# Shaping a nanobody against a bacterial YcfA family protein

A lysine on a loop of this bacterial YcfA family protein offers a binder three things: a positive charge, a long hydrocarbon stem and a backbone open to hydrogen bonding. The binder here is a 125-residue nanobody. All structures and binding effects that follow are computer predictions, not measurements.

Target sequence: MPRRKDDIEQGLRRKGFKQREGDHHYFIYWNLNGEKTAVFTKTSHTPKMRDIPDNLLGLMARQCRLNKADFLNLVDCPLSREEFERRLAQT

Starting nanobody: QVQLQESGGGLVQPGGSLRLSCAASGLTLSNHVMGWFRQAPGKEREFVAMINTDGGITDYADSVKGRFTISRDNGKNTVYLQMDSLKPEDTAVYYCAARRKFLLGVRGLRSYASWGQGTQVTVSS

Structure prediction before any mutation:
Amino acid sequence: MPRRKDDIEQGLRRKGFKQREGDHHYFIYWNLNGEKTAVFTKTSHTPKMRDIPDNLLGLMARQCRLNKADFLNLVDCPLSREEFERRLAQT
Amino acid sequence: QVQLQESGGGLVQPGGSLRLSCAASGLTLSNHVMGWFRQAPGKEREFVAMINTDGGITDYADSVKGRFTISRDNGKNTVYLQMDSLKPEDTAVYYCAARRKFLLGVRGLRSYASWGQGTQVTVSS
């Protein structure tokens, strides 16, 4: 199911992703120790894309090393940064 | 067996340039975050640069920012460090390093699991 781009981006910022501009809006994760990590995702610059289609949500999730359900839980709040980091330490 | 092999080091005058290469065997660099580190005599090994799996993220030590450029060619399974405007302070053994763990800080030595043997860079007039 598509999701609003603004909501996804705001959720990412709340969960420790910092935005950087390039050919896309890049969101780079900074860990709980305040260190830049190699985990990132990105969204389109285009103003016409107000929603992120379900397939692109899946791509964003894979970039964050999550399945889509866990990615949506991360950006929608129920998955904490602490739990996110714990799960990725297991991989 | 995983091997990283650096090349391209040498003696160069201040202001000169060198391009280091790091060729990998036994691993696929497209699955790895890559870094360059260096160690001068009597000093600790220090972070120089990193690049993530597809080049979407890079990071540089402040001392080299604007002068050094990390890049990767996943088709050749190789990472590069272009070093321009070299200074005597850049004299060191340069090491290529690889890691699969993504959530650790990109500058930390202990995050990198595979290391090359190093290549000497000497900047002297």
């Amino acid at each position: 199911m598509p999701r609003r781009k603004d909501d996804i981006e705001q959720g990412l910022r709340r969960k420790g992703f910092k935005q950087r501009e390039g050919d896309h809006h890049y969101f780079i994760y900074w860990n709980l120790n305040g260190e830049k990590t190699a985990v990132f995702t990105k969204t389109s610059h285009t103003p016409k894309m107000r929603d992120i289609p379900d397939n692109l949500l899946g791509l964003m999730a894979r970039q964050c090393r999550l399945n889509k359900a866990d990615f949506l839980n991360l950006v929608d709040c129920p998955l904490s940064r602490e739990e996110f980091e714990r799960r990725l330490a297991q991989t | 067996q995983v091997q990283l092999q650096e090349s391209g080091g040498g003696l160069v005058q201040p202001g000169g340039s060198l391009r280091l290469s790091c060729a990998a065997s036994g691993l696929t660099l497209s699955n790895h975050v890559m870094g360059w580190f260096r160690q001068a005599p009597g000093k600790e090994r220090e972070f120089v640069a990193m690049i993530n799996t597809d080049g979407g993220i890079t990071d540089y030590a402040d001392s080299v920012k604007g002068r050094f450029t990390i890049s990767r060619d996943n088709g050749k399974n190789t990472v590069y460090l272009q070093m321009d405007s070299l200074k005597p302070e850049d004299t060191a053994v340069y090491y290529c390093a690889a890691r699969r763990k993504f959530l650790l800080g990109v500058r930390g030595l202990r995050s990198y699991a595979s290391w090359g043997q190093g290549t000497q860079v000497t900047v002297s007039s």

Residues are numbered sequentially along each chain, not by an antibody scheme. The lysine is target K36, in the loop stretch from E35 to V39. In the starting design, the nanobody's CDR3 pairs backbones with this loop, V106 with target K36 and F102 with target A38. From CDR2, I57 rests on the target's strand residues I28 and F40, while T58 and D59 contact K36. Every substitution is in the nanobody, and each mutant is built on and compared with the best design so far.

## F102V/G105K

In CDR3, F102 lies against target A38 and R65, and G105 grazes target N31, E35 and K36. What happens with a small valine and a long lysine?

Predicted affinity falls, and the nanobody has no reliable placement. Valine may fill too little space, or lysine may crowd the target loop.

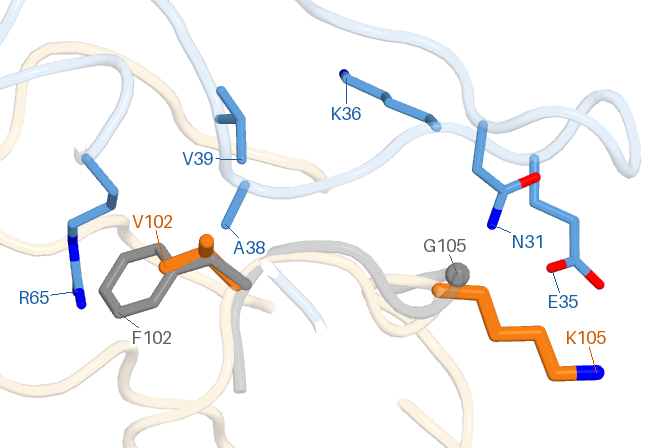
F102V/G105K near target K36, A38 and R65, with old side chains gray, new ones orange and target residues blue. These views use one predicted model apiece and draw its polar contacts as dashes; a bond that most other predictions lack is treated as absent in the text.

## G56D/G105V

G56 in CDR2 lightly touches target Y26 and F40, while G105 borders the target loop. Can these glycines take side chains?

Predicted binding is reduced, with no dependable model of the complex. A charge beside aromatic rings could be costly, as could a branched residue where glycine lets CDR3 bend.

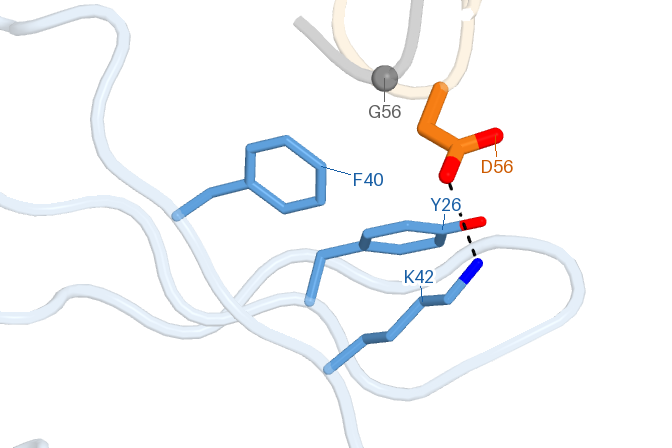
G56D with target Y26, F40 and K42.

## D54V/G56R/I57V

In CDR2, D54 and G56 skim target F40, and I57 sits on target I28 and F40. How does recasting all three fare?

The mutant is inferior by the score, and its position is uncertain. Shortening I57 may weaken hydrophobic packing, though the other two changes could also be responsible.

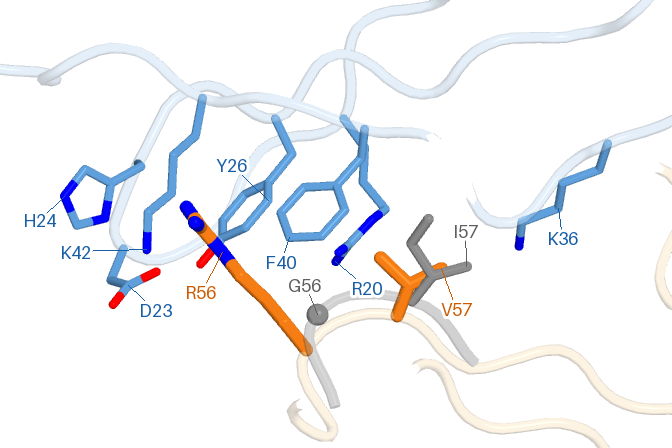
I57V and G56R laid onto the earlier design's pose, near target Y26 and F40.

## T53P/L103E

T53 in CDR2 has no lasting target contact. L103 in CDR3 touches target Y29, V39, E85 and L88, and its backbone hydrogen-bonds to target N31. What do proline and glutamate do here?

Predicted affinity rises, and both substitutions are carried forward. E103 keeps the N31 bond and lies along target E85, L88 and A89, leaving Y29 and V39. Nanobody F102 picks up V39 but loses its backbone bond to A38. P53 stays clear of the target and might stiffen CDR2, but the contacts do not explain the gain.

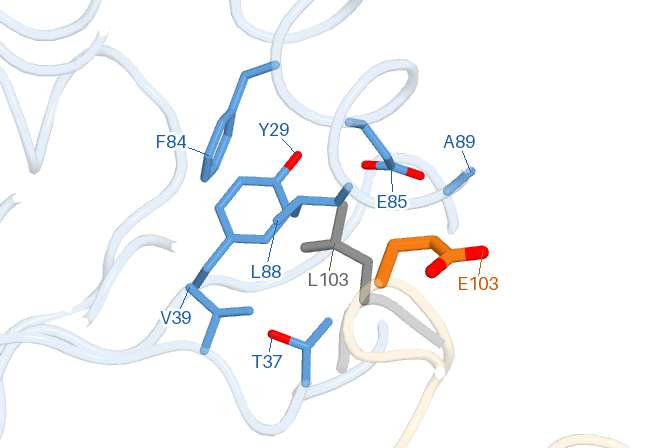
L103E with target Y29, V39, E85, L88 and A89.

## D59S/L104P

D59 now forms a salt bridge with target K36, and L104 in CDR3 brushes target N31, K36 and T37. Are serine and proline workable replacements?

The predicted loss is large, and no convincing binding mode emerges. Serine cannot supply the charge, and proline may distort CDR3.

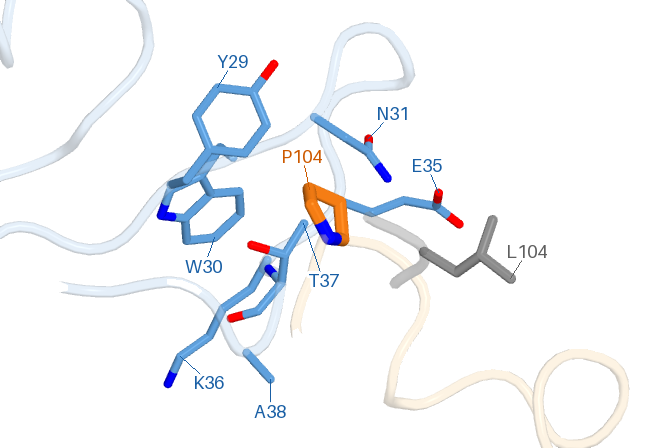
L104P laid onto the earlier design's pose, near target N31, K36 and T37.

## D59S/E103A

D59 pairs with target K36, while E103 lies along the target helix at L88 and A89. What follows from removing both acids?

Predicted affinity falls sharply, leaving the placement unresolved. Two mutants with D59S now point to the salt bridge, although alanine also gives up reach toward the helix.

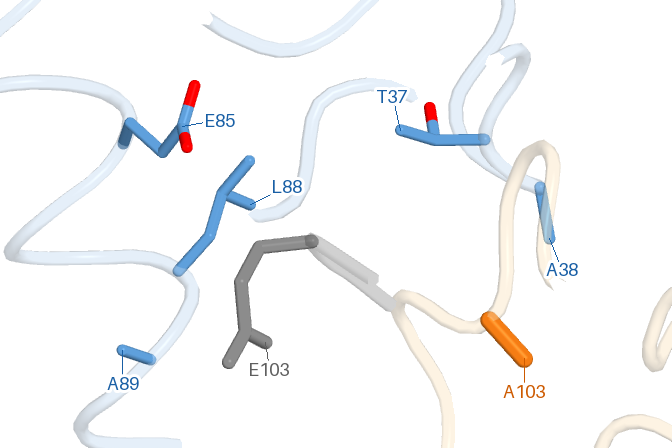
E103A laid onto the earlier design's pose, near target E85, L88 and A89.

## I57S/G105D

I57 covers target I28 and F40, and G105 sits close to target E35 and K36. Do polar residues suit these spots?

This pair is predicted to destabilize the complex greatly, and no trustworthy structure results. Serine probably leaves the hydrophobic patch uncovered, while aspartate may be cramped or repelled by E35.

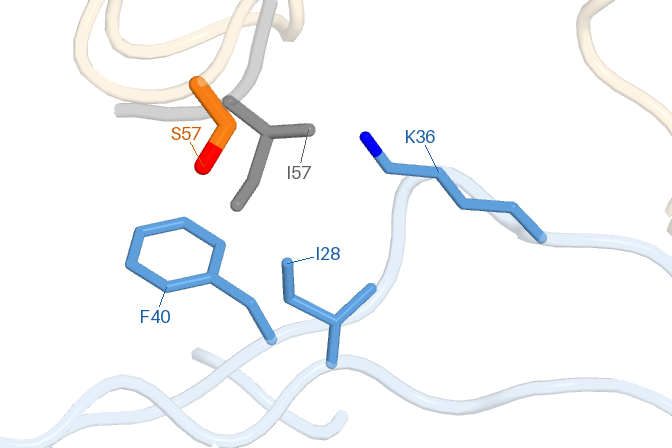
I57S laid onto the earlier design's pose, near target I28 and F40.

## G56A/E103N/G105D

G56 and G105 touch the target only lightly, whereas E103 rests on its helix. How do alanine, asparagine and aspartate compare?

Predicted binding is reduced, and the model does not settle on a placement. This is another setback involving G105, but the shorter side chain at 103 may matter too.

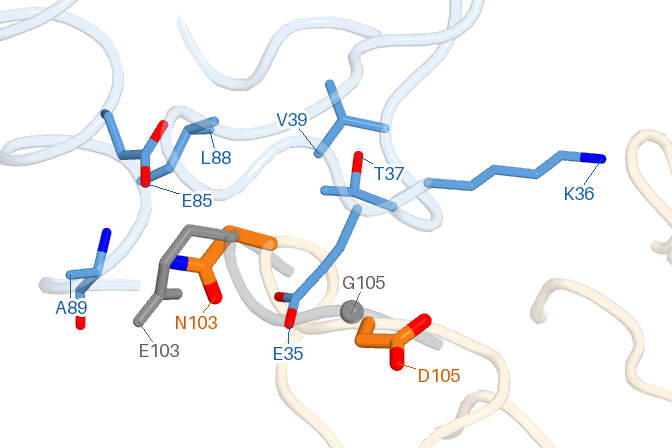
E103N and G105D with target E35, K36, L88 and A89.

## V106I/G108N

In CDR3, V106 pairs backbones with target K36 and lies over K36, T37 and A38. G108 makes no steady contact. What comes of enlarging both?

Predicted binding is improved, and this becomes the best design so far. I106 keeps all of valine's contacts, and N108 just reaches target E35. Nanobody D54 and F102 lose packing against target F40 and A38, respectively. Isoleucine may cover the loop more fully with the same branched shape, though either substitution could account for the gain.

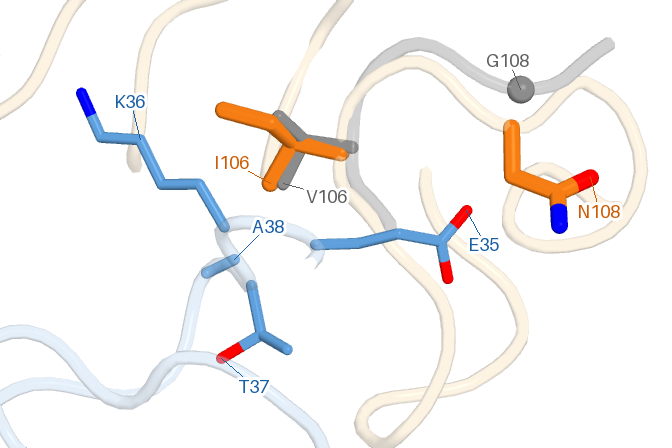
V106I/G108N with target E35, K36, T37 and A38.

## D59K/G105N

D59 now only grazes target K36, and G105 still skirts target N31, E35 and K36. What do a charge reversal and an added amide bring?

They bring a large predicted loss and no well-defined complex. Lysine at 59 would probably repel K36, and asparagine may not fit where glycine does.

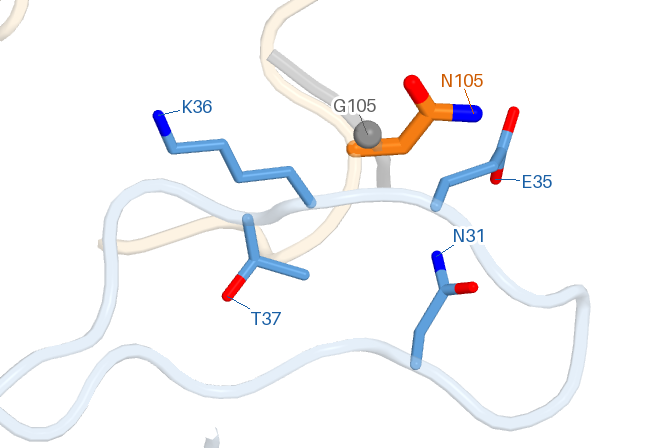
G105N laid onto the earlier design's pose, near target N31, E35 and K36.

## D59P/G105R

The same two residues, both in light contact with target K36, become proline and arginine. Does this combination behave differently?

Again predicted affinity falls steeply, with no reliable placement. Proline removes the acid and constrains the backbone, while arginine adds bulk and positive charge near K36. Either could disrupt binding.

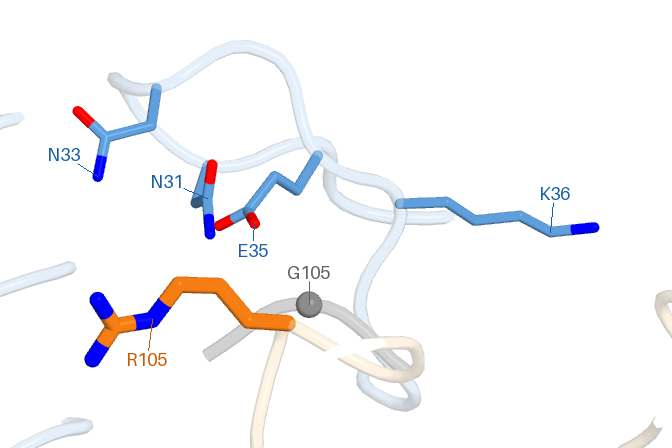
G105R laid onto the earlier design's pose, near target N31, E35 and K36.

## E103G/I106L

E103 contacts target L88 and A89, and I106 covers target K36 to A38. How does the complex respond to glycine and an isomer of isoleucine?

The mutant is far inferior by the score, and its binding mode is unclear. Glycine loses the side chain facing the helix. Leucine branches farther from the backbone than valine or isoleucine, which may suit the backbone pairing less well.

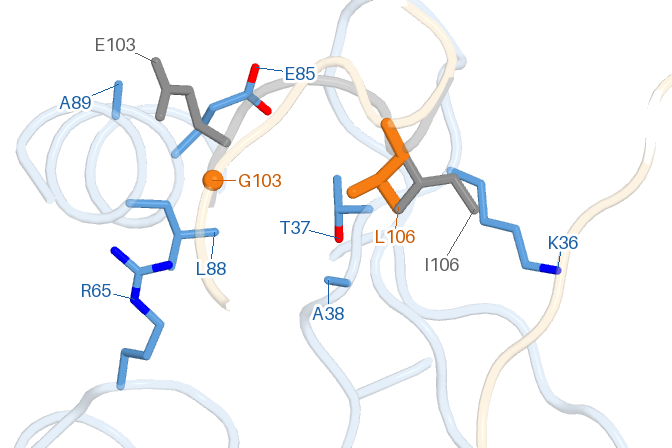
I106L and E103G with target K36, T37, A38, L88 and A89.

## G56M/F102L

G56 now lightly touches target R20, and F102 leans on target V39 and R65. What is the effect of two flexible hydrophobic side chains?

Predicted binding is essentially unchanged, so neither is kept. M56 reaches target Y26, F40 and K42, and nanobody D54 returns to F40. L102 keeps V39 and R65 and restores the backbone bond to target A38. Evidently 56 can hold a side chain and 102 needs no ring, but extra contacts do not guarantee a gain.

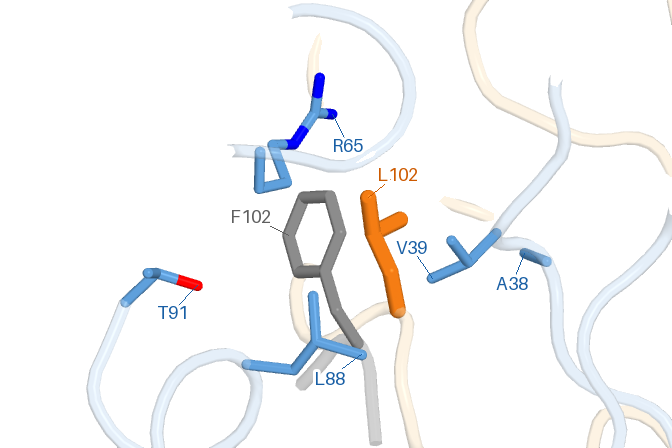
F102L with target A38, V39 and R65.

## L104S/I106K/N108Y

L104 brushes target N31 and T37, I106 lies on the K36 loop, and N108 skims target E35. How does this reworking of CDR3 turn out?

Predicted binding is greatly reduced, without a credible placement. A plausible cause is the lysine at 106, which puts a positive charge against target K36, though it is not tested alone.

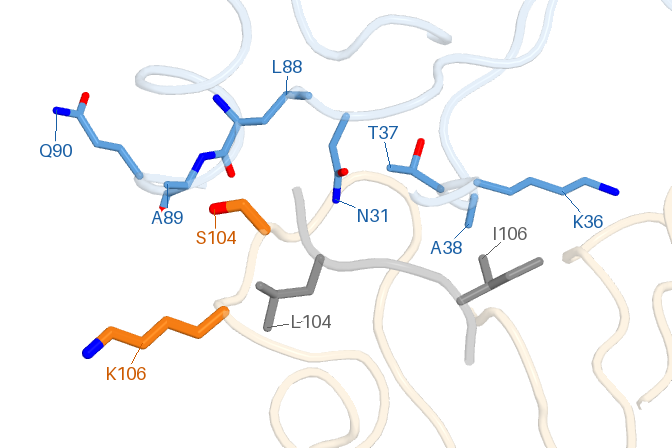
L104S and I106K laid onto the earlier design's pose, near target N31, K36 and T37.

## I57F/R99T/F102I

I57 sits on target I28 and F40, and F102 on target V39 and R65. R99 in CDR3 holds its positive charge near that same R65. What happens when a ring is added, a charge removed and a ring taken away?

The predicted gain is large, and all three are carried forward. F57 adds target A38 to its contacts, and T99 has no steady contact. I102 keeps V39 and R65 and regains the backbone bond to A38. Nanobody N108 now hydrogen-bonds to target E35 and D59 packs against K36, although R107 comes close to that lysine's like charge. Fuller packing and relief of repulsion from R65 probably help, but their shares cannot be separated.

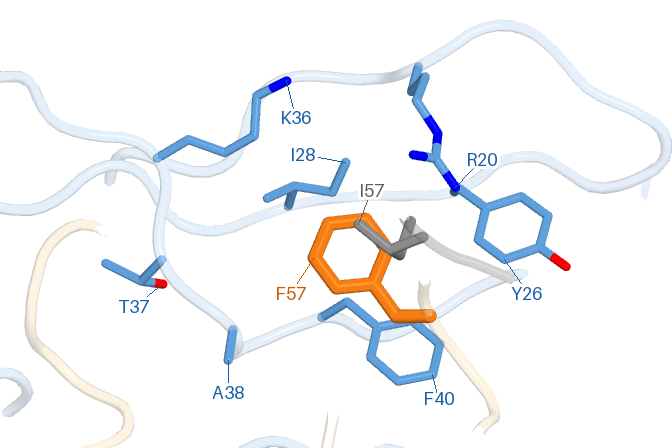
I57F with target I28, A38 and F40.

## K101R/R107Y

In CDR3, K101 barely reaches target A89, and R107 lies near the positive target K36. What do arginine and tyrosine change?

Predicted affinity stays about level, and the pair is not retained. R101 still just touches A89. Y107 hydrogen-bonds to and packs against K36, and E103 regains target E85, but D59 loses its packing on K36. These effects may cancel.

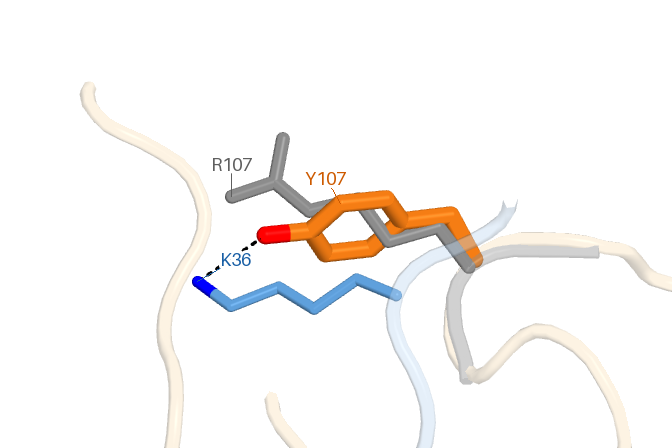
R107Y with target K36.

## N31T/G55D/K101R

The nanobody's own N31 in CDR1 and G55 in CDR2 have no steady target contact, and K101 grazes target A89. Do these peripheral positions matter?

The mutant is comparable by the score and is set aside. T31 and R101 make no lasting contact, and D55 only skims target F40. Nanobody N52 gains F40 and D54 forms a salt bridge with target R65, perhaps offset by D59 losing its packing on K36.

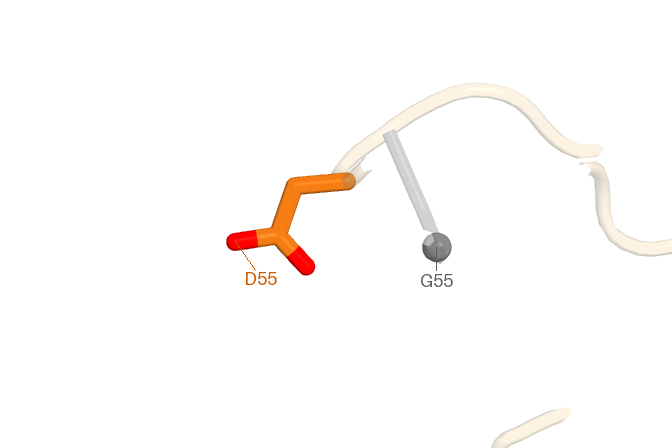
G55D, with no target residue close enough to be drawn.

## The resulting design

The best design overall carries T53P/I57F/R99T/F102I/L103E/V106I/G108N. Its predicted binding is much improved over the start, and its interface is modelled with confidence.

Final nanobody: QVQLQESGGGLVQPGGSLRLSCAASGLTLSNHVMGWFRQAPGKEREFVAMINPDGGFTDYADSVKGRFTISRDNGKNTVYLQMDSLKPEDTAVYYCAATRKIELGIRNLRSYASWGQGTQVTVSS

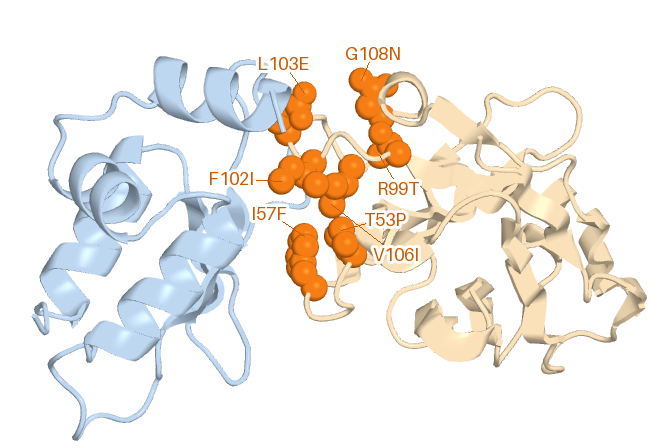
The whole final complex, with the target pale blue, the nanobody pale orange and side chains that differ from the start as orange spheres.

## What this target wants

The predictions favor a CDR3 that pairs backbones with target K36 and A38, using isoleucine at 106 and 102, with asparagine at 108 reaching target E35. In CDR2, they favor a large hydrophobic residue at 57, such as phenylalanine, over target I28, A38 and F40, and aspartate at 59 for a salt bridge to K36. Position 103 seems to need a side chain long enough to meet the helix at L88, as glutamate and leucine do.

They also favor keeping glycine at 105, since every mutant that replaces it loses predicted affinity. Avoid small residues at 57 and 103, loss of the acid at 59, and positive charge at 99 or 106, facing target R65 and K36. Because the substitutions always come in groups, each of these preferences is an inference.